The target is a lipoprotein from Chondromyces, or possibly one domain of it.

Target sequence: MSKTSMKRCGTLMSFAFAACSALIGCGGTLHYDVQGSGQATGADVKMSADVSEETSMTRINIKAAHLPPPERLEQSGTAFVVWTRPSDGPWQRVGALNYDKDERSGELLAASVPLVAFELMVTAEKAAAPMVPSTAIVASQHVAP

Starting minibinder: MSEDERYEELEARLARMMEKDPQELSEAEVEKFLEILRELVEFPRFIEDFREFLKENYGVDGDPDKLRKILLKDGMYLLDQFFDWAERRR

Co-folded model of the target and the binder:
Amino acid sequence: MSKTSMKRCGTLMSFAFAACSALIGCGGTLHYDVQGSGQATGADVKMSADVSEETSMTRINIKAAHLPPPERLEQSGTAFVVWTRPSDGPWQRVGALNYDKDERSGELLAASVPLVAFELMVTAEKAAAPMVPSTAIVASQHVAP
Amino acid sequence: MSEDERYEELEARLARMMEKDPQELSEAEVEKFLEILRELVEFPRFIEDFREFLKENYGVDGDPDKLRKILLKDGMYLLDQFFDWAERRR
């Protein structure tokens, strides 16, 4: 059976990349392109999320560009921290971005969470391992297949 | 040597490695991390504590074989959270 299609929920992008196959359901990596918020409105935050069917885990990659240093967004800020939560749960700290102040870029690569649908948030923080997120939100995104 | 002493040695070594940001670990350090973790996941006590961490913080559960698989395949960031959580409970 040929899986020519398509096009419907996926996108012409997946056709252009694959060159070989498509299925009725659109599987694959979720991509989000989020503009920064608050004092980080110039930032570009790209996120990807891949669900592992074997473990019911979602692997997250985040790359941010044009990200001002954390002390500009949070008084005495030292880090950007990524948080996730299920829709009705508390925020859980995933990890800090590896921030390069010369390039004003940050990344968190291959971080997995045991959720398939969740809220994601990046905040500026006074410490790299805070217990609760600050109010200095850089970006937020609802992640769901 | 007692299993308790071996368990505590392995747990302490892994927790010390996790004081670094996971992204700062070298490839050699990641290999050593996995070597220690392979032994640690065979302790029922470790798996039971990790299961409790997942239930309490994420509302998810799993049997021991699934939890070992999660830890060995993609567990580094979860273990960072787990050790923080475990430390707060002591």
């Amino acid at each position: 059976m040929s899986k020519t299609s398509m096009k419907r929920c996926g996108t012409l992008m997946s056709f252009a990349f694959a060159a070989c196959s498509a299925l009725i359901g659109c599987g694959g990596t979720l991509h989000y392109d989020v503009q920064g918020s608050g004092q980080a409105t110039g930032a570009d935050v790209k996120m990807s999320a891949d669900v592992s069917e074997e473990t019911s885990m979602t692997r997250i990659n985040i790359k941010a560009a044009h990200l001002p240093p954390p002390e500009r967004l949070e008084q005495s800020g030292t880090a950007f921290v990524v948080w996730t939560r299920p829709s009705d749960g508390p925020w859980q700290r995933v990890g800090a971005l590896n921030y390069d102040k010369d390039e004003r870029s940050g990344e968190l690569l291959a971080a997995s969470v045991p959720l398939v649908a969740f809220e994601l948030m990046v905040t500026a923080e006074k410490a790299a391992a805070p217990m609760v997120p600050s109010t200095a939100i850089v970006a937020s995104q609802h992640v769901a297949p | 040597m007692s299993e308790d002493e071996r368990y505590e040695e392995l747990e302490a070594r892994l927790a010390r490695m996790m004081e670094k940001d996971p992204q700062e670990l070298s490839e050699a350090e990641v290999e050593k991390f996995l070597e220690i973790l392979r032994e640690l996941v065979e302790f029922p006590r470790f798996i039971e504590d990790f299961r409790e961490f997942l239930k309490e913080n994420y509302g998810v559960d799993g049997d021991p074989d699934k939890l070992r698989k999660i830890l060995l395949k993609d567990g580094m960031y979860l273990l960072d959270q787990f050790f923080d959580w475990a430390e707060r409970r002591r």

All structures here were computed rather than measured, as was every verdict on whether a mutation strengthened, weakened or preserved binding.

## Step 1: Q23K+L54V

The binder's loop residue Q23 lay against target L108, and its L54, in helix 3, against target P114. Predicted affinity fell, so the starting design remained the current lead.

The binder shifted, with K23 only grazing target N98 and V54 still on P114. Binder M76 and Y77 picked up target M13 and G95, but binder K73 lost its salt bridge to target E54. Either mutation could have caused the rearrangement.

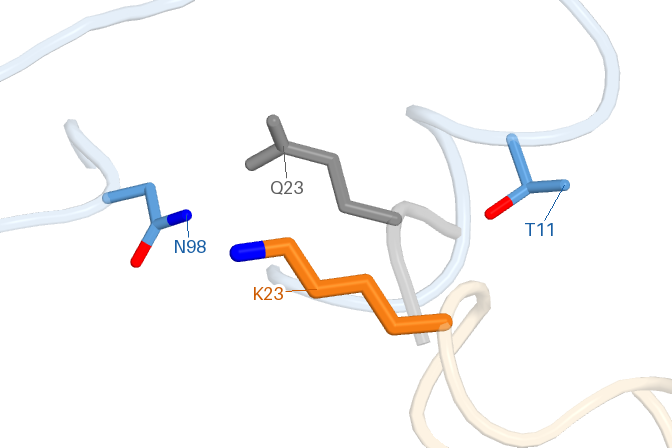
Q23K near target T11 and N98, with the old binder overlaid on the new pose, the old side chain gray, the new one orange and target residues blue. Dashes in these pictures mark polar contacts in a single prediction; the text follows the consensus of the predictions, so the two can differ.

## Step 2: D4E

D4, in binder helix 1, had no stable contact with the target. Computed binding stayed about the same, and the mutation was not kept. E4 made no lasting contact either, as one might expect of a charge-preserving swap outside the interface.

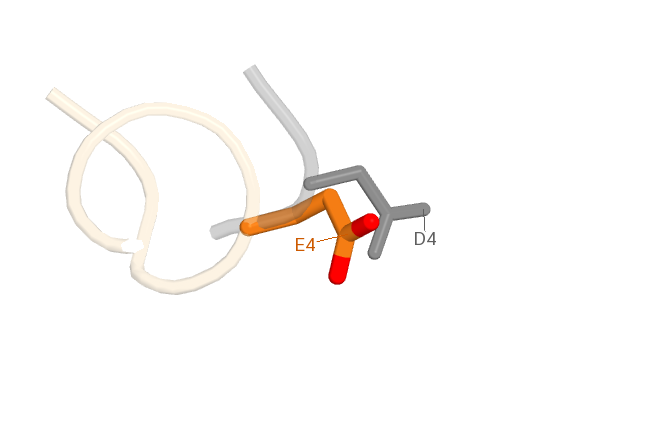
D4E, with no target residue near enough to draw.

## Step 3: R16K+D80S

R16 in binder helix 1 did not engage the target, while D80 in helix 5 just brushed target R93. Predicted affinity was essentially unchanged, and the current lead stood. Neither new residue held a contact, which suggests that the acid at 80 had contributed little despite the nearby arginine.

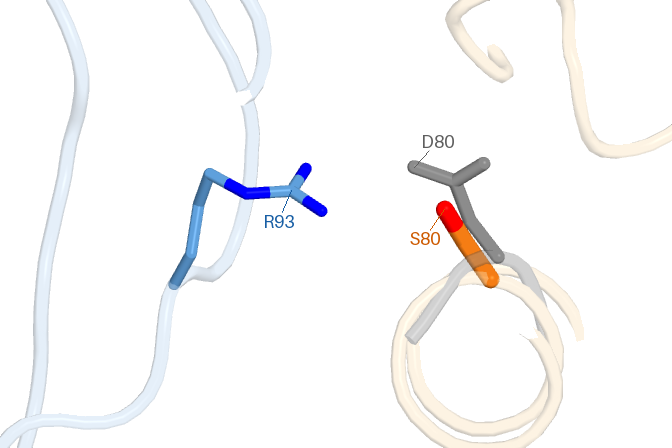
D80S beside target R93.

## Step 4: V60L+L78F+R88D

The binder's loop residue V60 skimmed target P114. In helix 5, L78 rested on target M57 and P114, and R88 on target M131. The result was a large predicted loss.

The variant could not be placed reliably, leaving no new contacts to interpret. Phenylalanine may have been too bulky for the leucine's spot, but the charge reversal at 88 or the larger residue at 60 could also have been responsible.

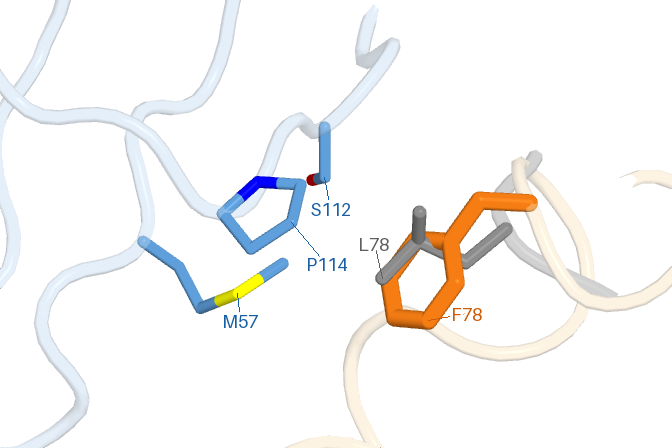
L78F among target M57, S112 and P114.

## Step 5: L54W+Q81Y

Binder L54 touched target P114, while Q81 in helix 5 lay along target R93 and hydrogen-bonded to its backbone. Computed binding went down sharply, and no trustworthy pose emerged. Both mutations added aromatic bulk, and tyrosine lacks glutamine's amide, so crowding and a lost hydrogen bond were both plausible causes.

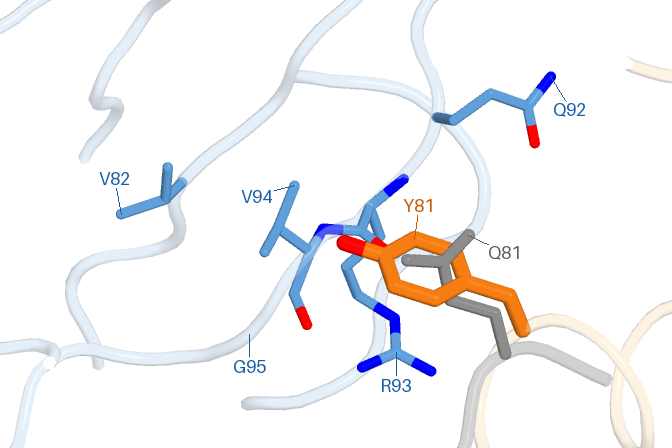
Q81Y overlaid on the earlier pose, near target Q92, R93, V94 and G95.

## Step 6: I70D+K73S+Q81E

In binder helix 4, I70 sat against target T55 and M57, and K73 paired with target E54. Binder Q81 held the backbone of target R93. This variant was expected to be a much weaker binder.

Its position on the target was uncertain. Removing a lysine and turning a hydrophobic residue into an acid probably suited the area around target E54 poorly, though that effect could not be separated from Q81E.

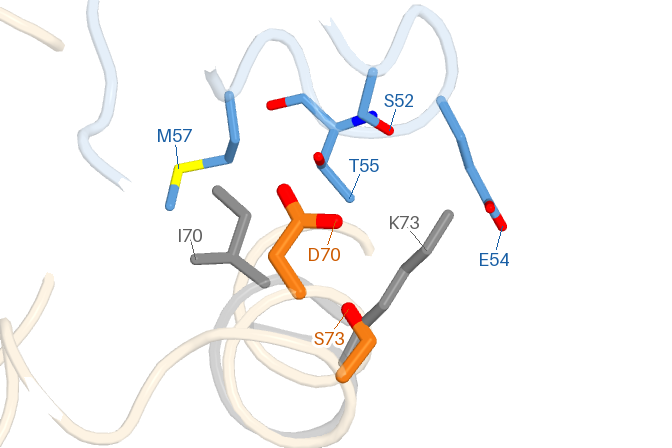
I70D and K73S overlaid on the earlier pose, with target S52, E54, T55 and M57.

## Step 7: L54M

This time binder L54, the helix 3 neighbor of target P114, changed alone. Predicted affinity dropped, and the starting design was still the current lead.

M54 also rested on P114, so the contacts did not explain the difference. Branched leucine may simply fit the proline ring better than the more flexible methionine does.

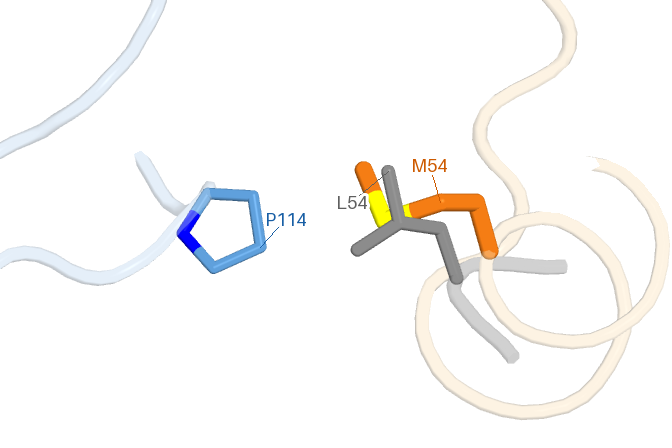
L54M against target P114.

## Step 8: D21E+D80K+D84E

The binder's loop residue D21 lightly touched target A96. In helix 5, D80 grazed target R93 and D84 formed a salt bridge with it. Computed binding went up, making this variant the current lead.

E84 kept the bridge, K80 brushed R93, and E21 skimmed target G95, A96 and A128. Some contacts disappeared, including binder Q23 with target L108 and the bridge from binder K73 to target E54, so the contacts offered no clear explanation. Perhaps glutamate reached R93 more comfortably, or K80 steadied the helix by sitting one turn from E84, but no single mutation could be credited.

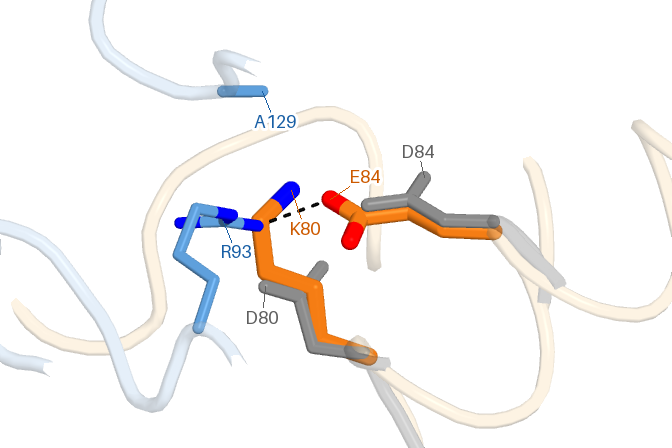
D84E and D80K with target R93 and A129.

## Step 9: Y77V+Q81E

In the current lead, Y77 of helix 5 spread across target strand residues V94, L108, A110 and A111, and Q81 bonded to the backbone of target R93. Predicted affinity fell steeply.

No dependable pose was found. Valine is too small to cover the surface that a tyrosine ring does, but Q81E, also present in step 6, was just as much a suspect.

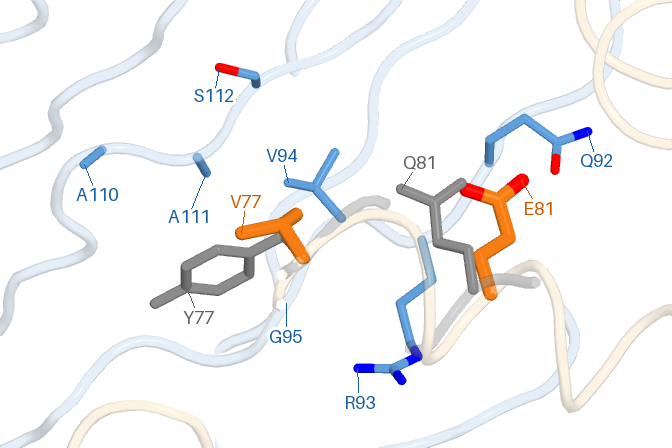
Y77V and Q81E overlaid on the earlier pose, near target R93, V94, A110 and A111.

## Step 10: I70V

I70 in binder helix 4 leaned on target M57. Shortening it by a methyl group brought a predicted gain, and V70 was carried forward.

Valine touched both target T55 and M57. Binder V60 settled onto target P114 and binder K66 hydrogen-bonded to the backbone of target E54, while binder Y77 lost target A110. The smaller hydrophobic side chain may have let this region seat a little differently.

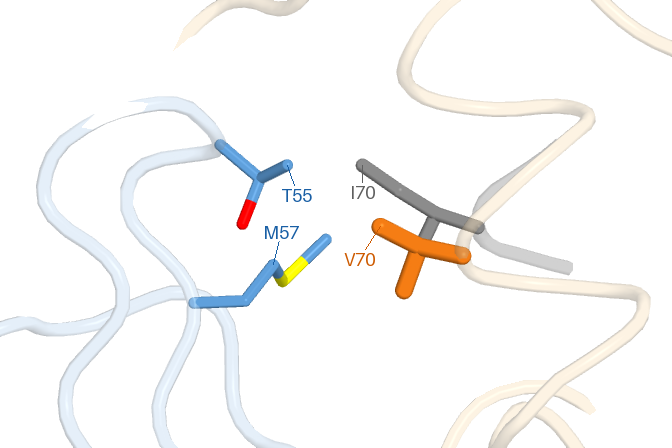
I70V beside target T55 and M57.

## Step 11: E21L+V70I

The binder's loop residue E21 was by now hydrogen-bonded to the backbone of target A96, and V70 contacted target T55 and M57. Predicted affinity rose, and the double mutant became the current lead.

The restored I70 kept both partners. L21 had no steady contact, but neighboring P22 now nestled against target A96, L97 and N98, while binder Q23 let go of that stretch and V60 left target P114.

This design differed from the step 8 lead only by E21L, so leucine appeared helpful alongside I70, perhaps by repositioning the loop. It did not follow that isoleucine beat valine, since L21 was never paired with V70.

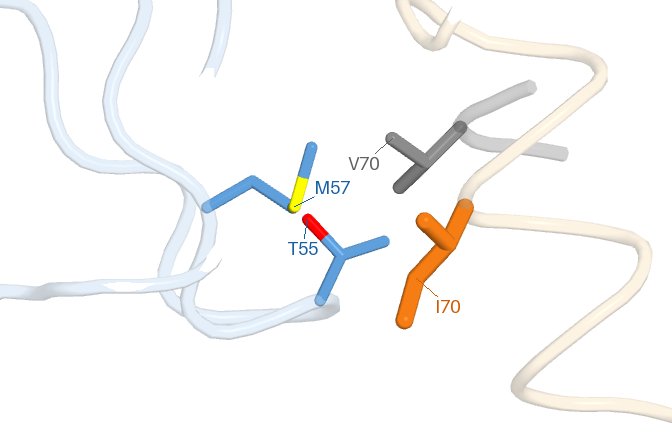
V70I beside target T55 and M57.

## Step 12: Y58F+Y77T

Y58 in binder helix 3 covered target Q92, P114 and L115, and binder Y77 covered target L108, A110 and A111. A large predicted loss followed, with no convincing placement on the target.

Y58F removed only a hydroxyl, whereas Y77T removed a whole ring. That made position 77 the likelier cause, consistent with step 9, although neither step isolated it.

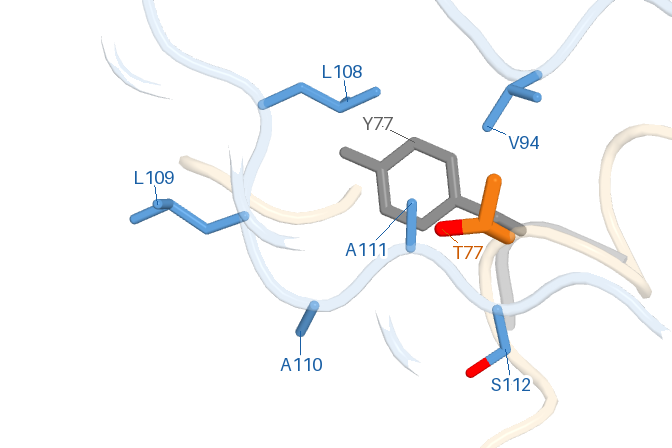
Y77T facing target V94, L108, A110 and A111.

## Step 13: L54Y+D74M

Binder L54 sat on target P114. D74, in the loop before helix 5, formed a salt bridge with target R59 and gripped target S112 through backbone and side-chain hydrogen bonds. Computed binding plunged.

The model gave no reliable pose. Methionine cannot reproduce a carboxylate's polar interactions, but position 54 had already proved sensitive, so both mutations may have hurt.

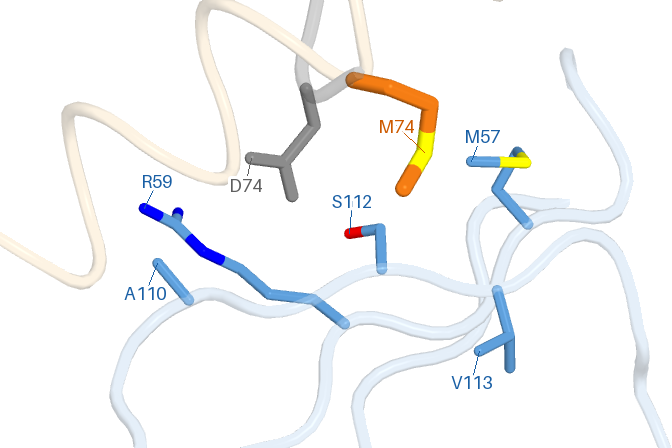
D74M overlaid on the earlier pose, near target M57, R59 and S112.

## Step 14: P22T+K66Y+D74S

On the binder, P22 lay against target A96, L97 and N98, K66 in helix 4 grazed target T55, and D74 engaged target R59 and S112. The triple mutant was expected to be a far weaker binder.

In a shifted pose, T22 lost the proline's contacts and S74 merely brushed target M57 and S112. Binder L78 also came off M57. Y66 lay against target T55 and bonded to its backbone, but that apparently could not make up for the missing salt bridge and loop packing.

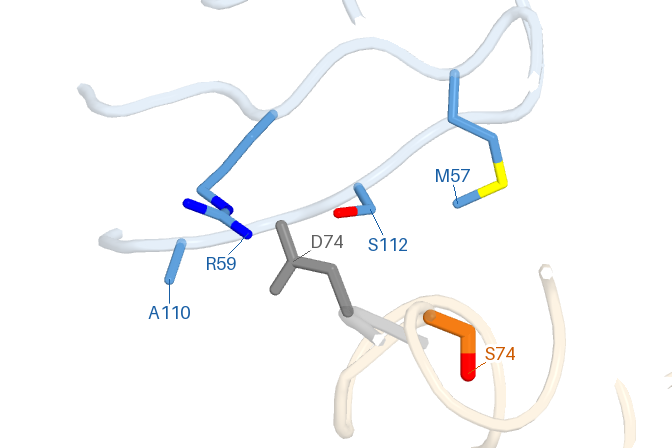
D74S with target M57, R59, A110 and S112.

## Step 15: K73H+D74Y

Binder K73 hydrogen-bonded to target S52 and bridged to target E54, right beside the links from D74 to target R59 and S112. Predicted affinity fell a long way.

The binder moved, and its I70 lost target T55. H73 made a backbone hydrogen bond to target R59, and Y74 lay across target T55, M57, R59 and S112. Both salt bridges were gone, suggesting that aromatic packing was a poor substitute for charge pairing here.

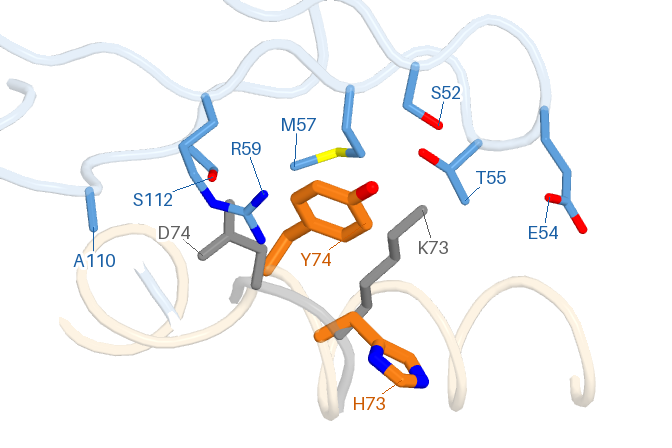
D74Y and K73H near target S52, E54, M57, R59 and S112.

## Step 16: L78K

L78 in binder helix 5 rested against target M57 and P114. This mutation alone produced a large predicted loss, and the binding pose became uncertain. Both partners are nonpolar, so the likely problem was taking lysine's charge out of water with nothing to compensate.

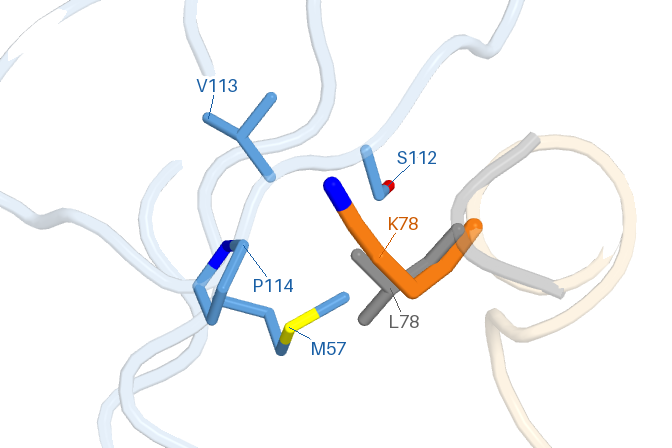
L78K overlaid on the earlier pose, with target M57, S112, V113 and P114.

## Step 17: Q81E

Binder Q81 still lay against target R93, hydrogen-bonded to its backbone. Computed binding went down heavily, and the current lead was retained.

There was no credible pose to inspect. Glutamate has nearly glutamine's shape, but it is charged and cannot donate a side-chain hydrogen bond, so this site probably needed the neutral amide despite the nearby arginine. Q81E alone might therefore have accounted for steps 6 and 9.

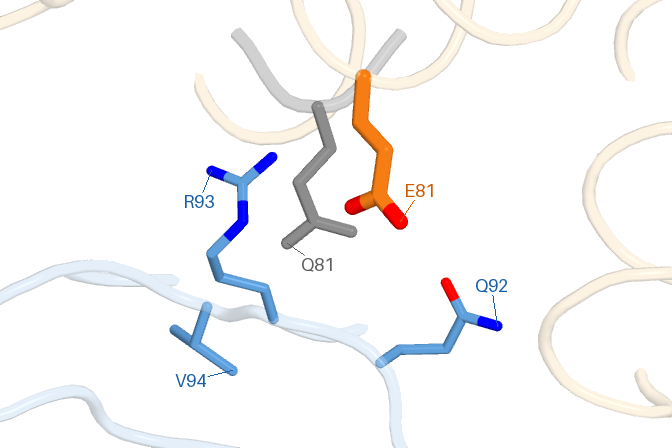
Q81E beside target Q92, R93 and V94.

## The final design

The best design came from step 11 and carried D21L+D80K+D84E relative to the start. It was expected to be a much stronger binder than the starting design, and its interface was modelled with confidence.

Final sequence: MSEDERYEELEARLARMMEKLPQELSEAEVEKFLEILRELVEFPRFIEDFREFLKENYGVDGDPDKLRKILLKDGMYLLKQFFEWAERRR

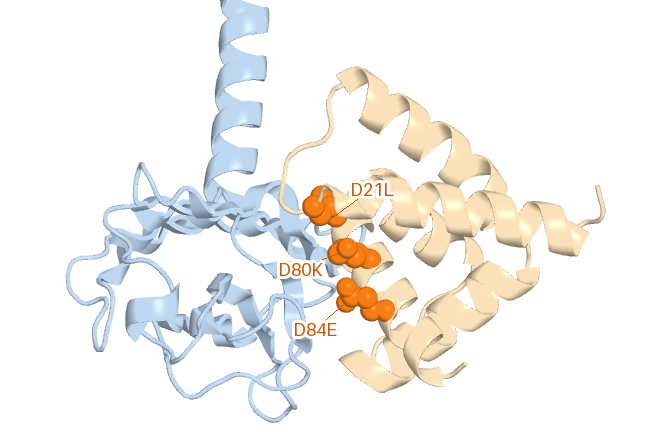
The final complex, with the target pale blue, the binder pale orange and side chains that differ from the start as orange spheres.

## What this target wants

The predictions favor hydrophobic packing on target M57 and P114, with specific polar contacts around it. Single mutations gave the clearest evidence: leucine was preferred to lysine at binder position 78 and to methionine at 54, and glutamine to glutamate at 81, which meets the backbone of target R93. Position 70 suited a branched hydrophobic residue, either valine or isoleucine.

Combined mutations, with less certainty, support keeping binder D74 for target R59 and S112, K73 for target E54, and the tyrosines at 58 and 77 over the target's P114 and L108 patches. The predicted gains that lasted came with an acid retained at 84 opposite target R93, lysine at 80, and leucine at 21, beside which P22 met target A96 to N98.

The predictions argue against putting a charge at binder positions 78 or 81. More tentatively, they also disfavor removing the acid at 74, shrinking Y77, and introducing aromatic bulk at 54, 78 or 81.